The target is a bacterial lipoprotein.

Target sequence: MRSLPWFLLVAACGPADADGVATADVVGVRVTGDAGAYTFAVSVRSDETGCDRYADWWEVLSADGSLVYRRVLDHSHPGEQPFERDGGPVQIAADERVLVRAHLSPDGYGGEGMEGTVADGFVSIEPAPGFALDLATEPPLPAGCLF

Starting minibinder sequence: QNKYSEKMVKGALIAAYAMIEIMKEKGNEKAVKELEEIYEELLEVEEKLLTLPEEEKKKTYEKLAELLKKLEKVYDDLSDTSEEIHERVKKLKQ

Co-folded model of the target and the binder:
């Protein structure tokens, strides 16, 4: 349990974290606009290398796991990490609680998200394992990765 | 540190080429000029990535990151042609 001295931690925390699942993490949410038509500017960090592994969308979910809005991404961002991409209109009230998360092709969900309301702001969260995984097959879906 | 696959430079070249063809067909000379500059610089990056030892590639990776940001910006400004670009890239990869 406390088995990682600091230099072994450096080795275990190498680029692969050999036992970890590569993920796309939401690391920032900035919102503009008015209730019912917000623009979300979402910052995503992923250890992507190109079209073989890249963040292919971020999305906004309601508390019950329903898809509110998805921003599909058309290319990889290995040269710009984290990267920010805006999307909208996101049709929620200012006090409506939502989760913002990202999806990694092909690895799926599992990264950090951000949860909160527009009125109160967003905080980092690790979503429950398995939360709303079936959204991975719901439209809109990527047409493909250009580069 | 961000990582680059060997396929990413080739993908960016194909995407830029597809966008150039489409923008020529549409008569968008400004986009064509900007994309041709990006394309030529990507070719230089590809050559350096193939010929330099890994320890000498830092500036080349920095240039690649800059070029990918420029390509992304041009692509976003042309978002009304996104479907055509995707179809052309698919055809070029066959």
């Amino acid at each position: 349990m406390r088995s990682l001295p600091w230099f072994l931690l450096v080795a275990a925390c190498g680029p692969a974290d050999a036992d970890g699942v590569a993920t796309a993490d939401v690391v920032g949410v900035r919102v503009t606009g008015d209730a019912g038509a917000y623009t979300f500017a979402v910052s995503v960090r992923s250890d992507e290398t190109g079209c073989d592994r890249y963040a292919d969308w971020w999305e906004v979910l309601s508390a019950d796991g329903s898809l509110v809005y998805r921003r599909v991404l058309d290319h990889s961002h290995p040269g710009e990490q984290p990267f920010e991409r805006d999307g909208g209109p996101v049709q929620i009230a200012a006090d409506e609680r939502v989760l913002v998360r990202a999806h990694l092709s092909p690895d799926g969900y599992g990264g950090e998200g951000m949860e909160g309301t527009v009125a109160d702001g967003f905080v980092s969260i690790e979503p429950a394992p398995g939360f709303a995984l079936d959204l991975a097959t719901e439209p809109p879906l990527p047409a493909g990765c250009l580069f | 540190q961000n990582k680059y696959s060997e396929k990413m430079v080739k993908g960016a070249l194909i995407a830029a080429y597809a966008m150039i063809e489409i923008m020529k067909e549409k008569g968008n000379e400004k986009a064509v000029k900007e994309l041709e500059e990006i394309y030529e610089e990507l070719l230089e990056v590809e050559e350096k990535l193939l010929t330099l030892p890994e320890e000498e590639k830092k500036k080349t990776y920095e240039k690649l990151a800059e070029l990918l940001k420029k390509l992304e910006k041009v692509y976003d400004d042309l978002s009304d042609t996104s479907e055509e670009i995707h179809e052309r890239v698919k055809k070029l990869k066959q």

All structures here are computed, and each verdict on binding comes from a predicted interface rather than a measurement.

## Design 1: positions 69 and 72

Changing lysine 69 to glycine and glutamate 72 to lysine is predicted to diminish binding sharply. Both sit in helix 3 of the parent, the best design so far. There, Lys69 rests against the target's Glu80, while Glu72 forms a salt bridge with the target's Arg85, hydrogen-bonds to its His77 and touches its His75.

The variant has no reliable placement on the target. Lysine could repel Arg85, and glycine tends to weaken helices, so either substitution may contribute.

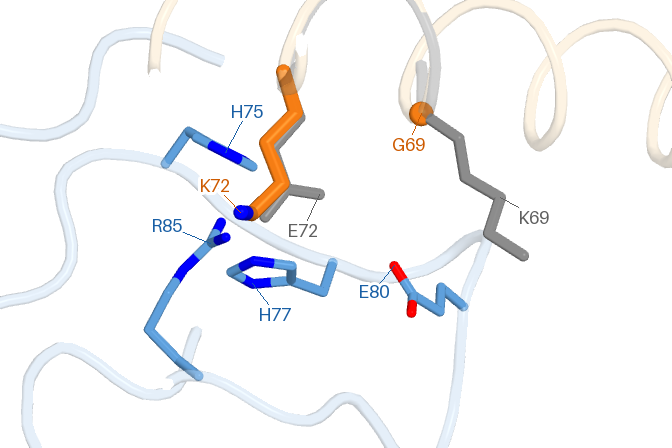
Glutamate 72 to lysine and lysine 69 to glycine, overlaid on the parent's pose by the target's His75, His77, Glu80 and Arg85, with old side chains gray, new ones orange and target residues blue. Dashes in these pictures mark polar contacts in a single prediction; some don't hold up in repeat predictions, and the text doesn't count them.

## Design 2: positions 3 and 69

With lysine 3 to leucine and lysine 69 to histidine, predicted binding is essentially unchanged. Lys3, in the binder's opening loop, only grazes the target's Thr49 and Pro78, and neither new residue keeps a steady contact. As the binder shifts, its Lys7 loses a salt bridge to the target's Asp52, while its Lys93 gains a hydrogen bond to the backbone of the target's Leu146. These changes may offset each other, and the parent stays.

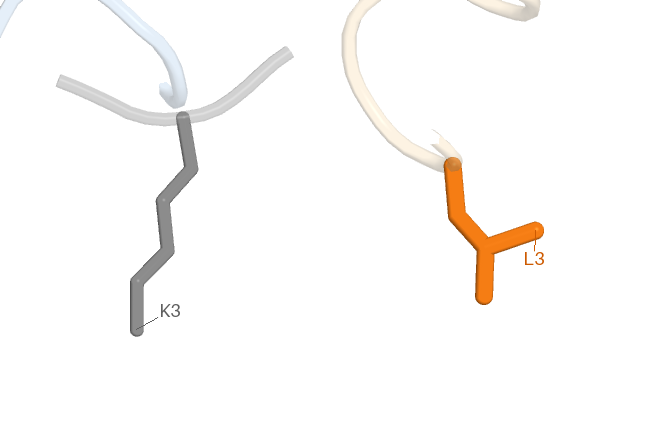
Lysine 3 to leucine, with the parent overlaid on the new pose and no target residue near enough to draw.

## Design 3: positions 5 and 76

The predicted effect of serine 5 to threonine and aspartate 76 to glutamate is neutral. Position 5 stays off the target. In helix 3, the longer Glu76 reaches the target's Arg71 and forms a salt bridge, but the binder's Lys69 leaves the target's Glu80. An exposed charge pair often adds little, because water already solvates both partners well. Neither substitution is kept.

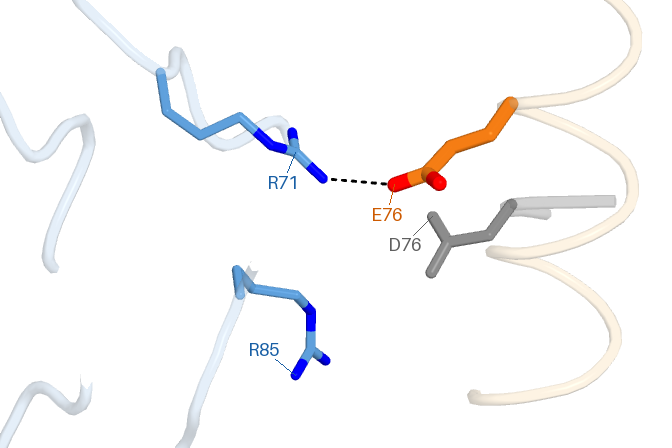
Aspartate 76 to glutamate, with the target's Arg71 and Arg85.

## Design 4: positions 5 and 11

Serine 5 to alanine with glycine 11 to lysine is expected neither to help nor to hurt. Position 5 again makes no lasting contact. Gly11, in helix 1, just brushes the target's Leu146 and Phe147, whereas lysine lies against its Cys51 and Phe147 in a shifted pose. There seems to be room for a long side chain here, but no evident reward, and the parent remains.

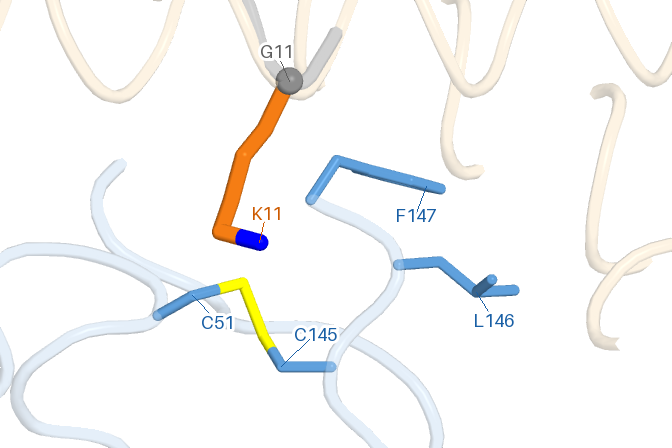
Glycine 11 to lysine by the target's Cys51, Cys145, Leu146 and Phe147, with the parent overlaid on the new pose.

## Design 5: positions 71 and 72

A design with leucine 71 to isoleucine and glutamate 72 to lysine is far less likely to bind, by the model. The parent's Leu71 packs against the target's Phe147, but the variant finds no convincing pose. Isoleucine preserves the hydrophobic character, although it branches closer to the backbone. Lys72, shared with design 1, is the stronger suspect, since it swaps the acidic partner of the target's Arg85 for a like charge.

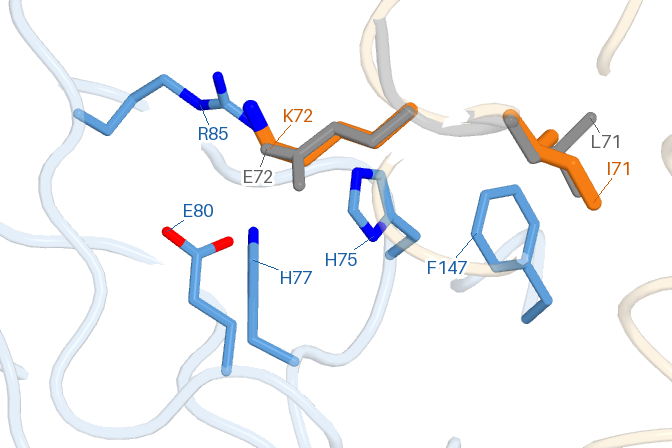
Glutamate 72 to lysine and leucine 71 to isoleucine, overlaid on the parent's pose by the target's His75, His77, Glu80, Arg85 and Phe147.

## Design 6: positions 8 and 10

Methionine 8 to isoleucine and lysine 10 to glutamate, both in helix 1, are together predicted to boost binding greatly. Met8 lies on the target's Pro78, and Ile8 keeps that contact while adding Gly50. The binder shifts, bringing its Tyr4 against the target's Thr49.

The compact isoleucine may fit these loops better. Glu10 has no steady target contact, but it could act through overall charge, so the credit cannot be divided. This design becomes the parent.

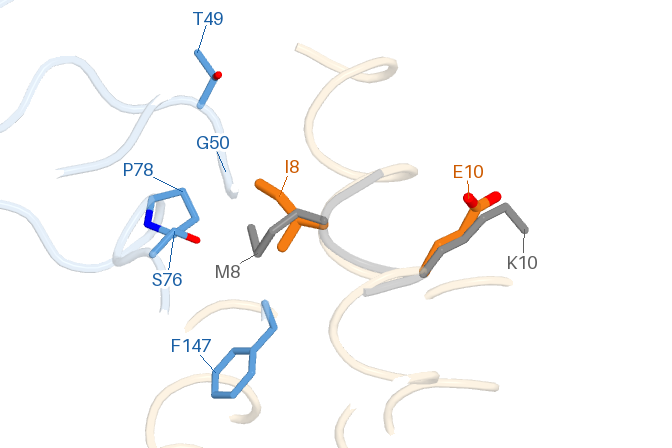
Methionine 8 to isoleucine and lysine 10 to glutamate, with the target's Thr49, Gly50, Ser76, Pro78 and Phe147.

## Design 7: positions 15 and 69

For alanine 15 to glutamate and lysine 69 to arginine, the predicted effect is positive. Ala15, in helix 1, touches only the target's Phe147. Glu15 lies along both Leu146 and Phe147 and hydrogen-bonds to the target's His75. Glutamate plausibly suits this spot because its carbon stem can cover nonpolar groups while its tip meets histidine.

Arg69 keeps lysine's contact with the target's Glu80. The pose shifts, and the binder's Lys7 loses its salt bridge to the target's Asp52. Both substitutions pass into the new parent.

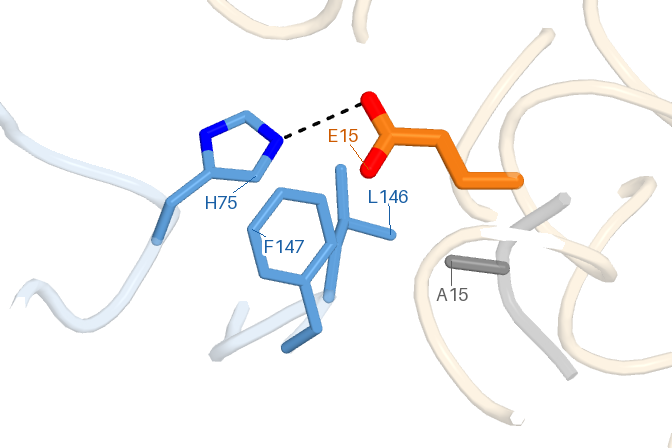
Alanine 15 to glutamate, with the target's His75, Leu146 and Phe147.

## Design 8: positions 8 and 39

Isoleucine 8 to aspartate with tyrosine 39 to phenylalanine is expected to hurt considerably. Ile8 touches the target's Pro78 and Phe147, and Asp8 retains only Phe147. The binder moves, and its Tyr75 gives up a hydrogen bond to the target's Asp74 and its packing against Leu146.

Position 39, in helix 2, is off the interface in both designs, though losing its hydroxyl could affect the fold. The pair does not reveal which substitution moves the binder, and both are dropped.

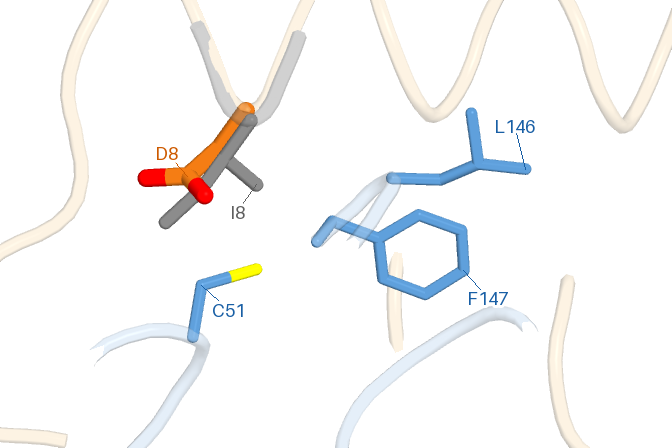
Isoleucine 8 to aspartate by the target's Cys51, Leu146 and Phe147, with the parent overlaid on the new pose.

## Design 9: positions 3 and 8

Combining lysine 3 to histidine with isoleucine 8 to aspartate makes a design more likely to bind, by the model. His3 skims the target's Pro78 and Gly79, where Lys3 has no steady contact. Asp8 trades isoleucine's packing for light contact with the target's Gly50, Ser76, Pro78 and Phe147. Meanwhile, the binder's Tyr4 settles against the target's His77 and Gly79, which may explain the gain.

Since design 8 also carries Asp8, the result evidently depends on the accompanying substitution. His3 and Asp8 both join the parent.

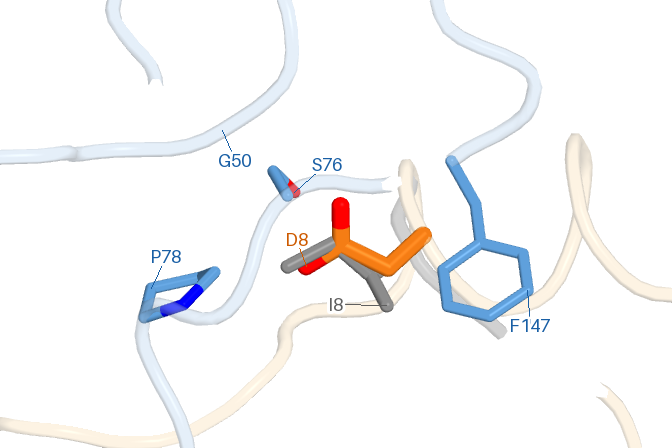
Isoleucine 8 to aspartate, with the target's Gly50, Ser76, Pro78 and Phe147.

## Design 10: positions 15 and 69

Reverting glutamate 15 to alanine and arginine 69 to lysine has a strongly negative predicted effect. Ala15 still touches the target's Phe147 but cannot reach its His75 or Leu146, and Lys69 no longer holds its Glu80. The binder's Glu72 also loses its hydrogen bond to the target's His77. This supports keeping Glu15 and Arg69 as a pair, without separating their contributions.

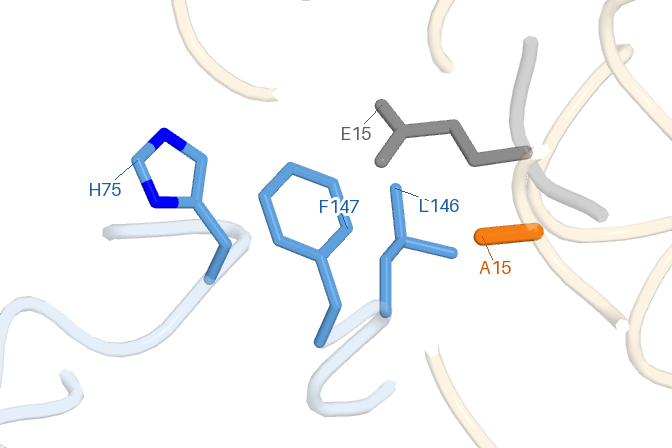
Glutamate 15 to alanine, with the target's His75, Leu146 and Phe147.

## Design 11: positions 15 and 76

Glutamate 15 to lysine plus aspartate 76 to glutamate is predicted to diminish binding severely. In the current parent, Glu15 hydrogen-bonds to the target's His75 and Asp76 forms a salt bridge with its Arg71. The variant cannot be placed with confidence. Glu76 is tolerated in design 3, albeit in an earlier parent, so suspicion falls on Lys15, which cannot accept a hydrogen bond as glutamate does. The parent stands.

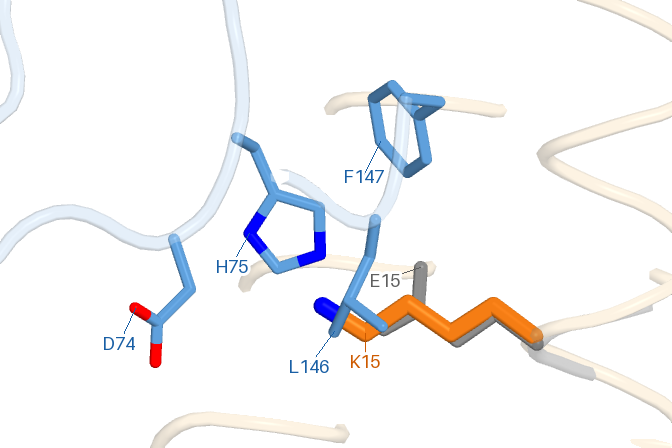
Glutamate 15 to lysine, overlaid on the parent's pose by the target's Asp74, His75, Leu146 and Phe147.

## Design 12: positions 11 and 15

Changing glycine 11 to asparagine and glutamate 15 to alanine is expected to hurt a great deal. Asn11 gains packing against the target's Phe147, but Ala15 loses the bond to its His75 and only brushes Leu146 and Phe147. The binder's Ala12 also leaves Phe147, and its Tyr4 leaves the target's His77 and Gly79. Arg69 is still present, which points toward the loss of Glu15, although Asn11 may contribute. Neither change is retained.

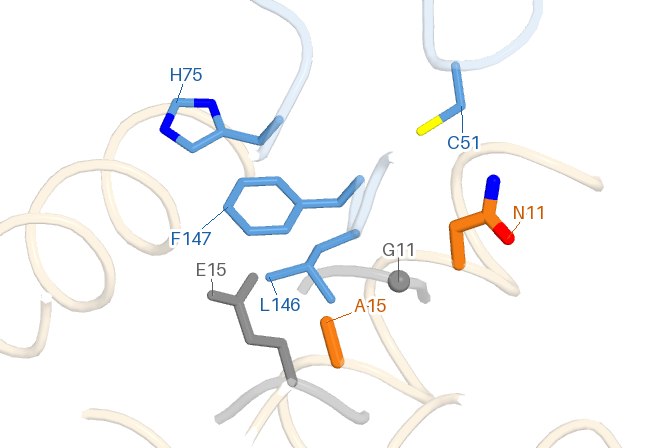
Glutamate 15 to alanine and glycine 11 to asparagine, with the target's Cys51, His75, Leu146 and Phe147.

## Design 13: positions 4 and 71

With tyrosine 4 to phenylalanine and leucine 71 to proline, the design is much less likely to bind, by the model. The parent's Tyr4 lies across the target's His77, Pro78 and Gly79, and its Leu71 meets the target's Phe147. No dependable pose emerges for the variant, which is set aside. Phenylalanine keeps the aromatic ring, whereas proline breaks backbone hydrogen bonding within a helix, so disruption of helix 3 is the likelier cause.

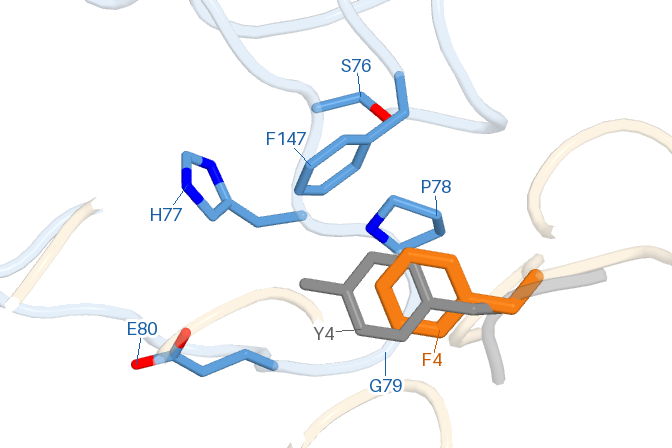
Tyrosine 4 to phenylalanine, overlaid on the parent's pose by the target's Ser76, His77, Pro78, Gly79, Glu80 and Phe147.

## Design 14: positions 15 and 72

The predicted effect of glutamate 15 to tyrosine and glutamate 72 to asparagine is heavily negative. Both parent glutamates touch the target's His75, and Glu72 also bonds to its His77 and Arg85. The variant's pose is too uncertain to interpret. Tyrosine may be too bulky for the site, and the shorter, neutral asparagine cannot form a salt bridge. Both glutamates stay.

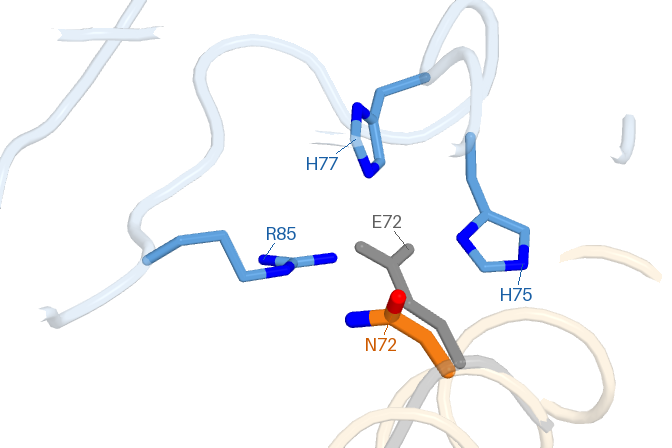
Glutamate 72 to asparagine, overlaid on the parent's pose by the target's His75, His77 and Arg85.

## Design 15: positions 3 and 69

Returning histidine 3 to lysine and arginine 69 to lysine is predicted to diminish binding markedly. Lys3 skims the target's Pro78 and Gly79 much as histidine does, and Lys69 only grazes the target's Glu80, where arginine packs. Such small contact changes do not explain so large a loss. Like design 8, this variant combines Lys3 with Asp8, so Asp8 may depend on His3, though neither design isolates that link. The parent is kept.

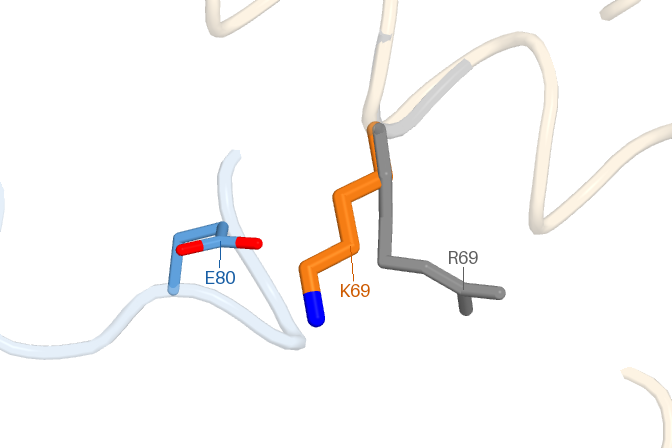
Arginine 69 to lysine by the target's Glu80, with the parent overlaid on the new pose.

## What the target wants

The best overall is design 9, which has a confidently modelled interface and is predicted to bind far better than the start. It carries lysine 3 to histidine, methionine 8 to aspartate, lysine 10 to glutamate, alanine 15 to glutamate and lysine 69 to arginine.

Final sequence: QNHYSEKDVEGALIEAYAMIEIMKEKGNEKAVKELEEIYEELLEVEEKLLTLPEEEKKKTYEKLAELLRKLEKVYDDLSDTSEEIHERVKKLKQ

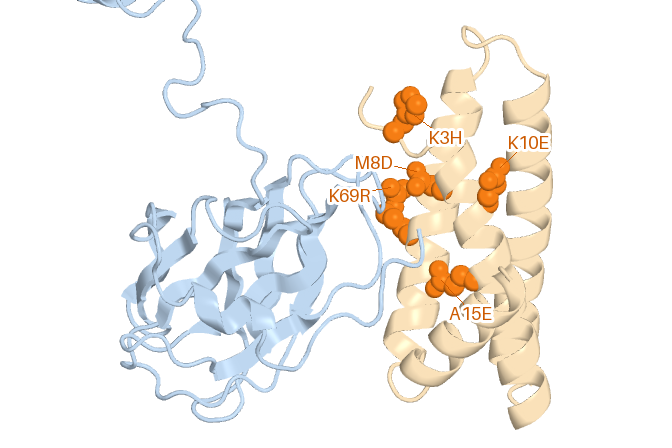
The whole final complex, with the target pale blue, the binder pale orange and side chains that differ from the start as orange spheres.

The predictions favor glutamate at binder positions 15 and 72, the first meeting the target's His75 and the second its His77 and Arg85. They also favor Arg69 against the target's Glu80, and His3 together with Asp8, although all of this evidence comes from paired substitutions.

Other contacts are less directly tested. The binder's Ala12, Leu68, Leu71 and Val89 give nonpolar cover to the target's Leu146 and Phe147, and its Tyr4 lays a ring on the target's loop around Pro78. The binder's Tyr75 and His86 combine packing with hydrogen bonds to the target's Asp74, while its Lys7 and Asp76 complement the target's Asp52 and Arg71.

The predictions argue against lysine at 15 or 72, against shrinking or enlarging Glu15, against removing the charge at 72, and against helix-weakening glycine or proline at the contact positions of helix 3.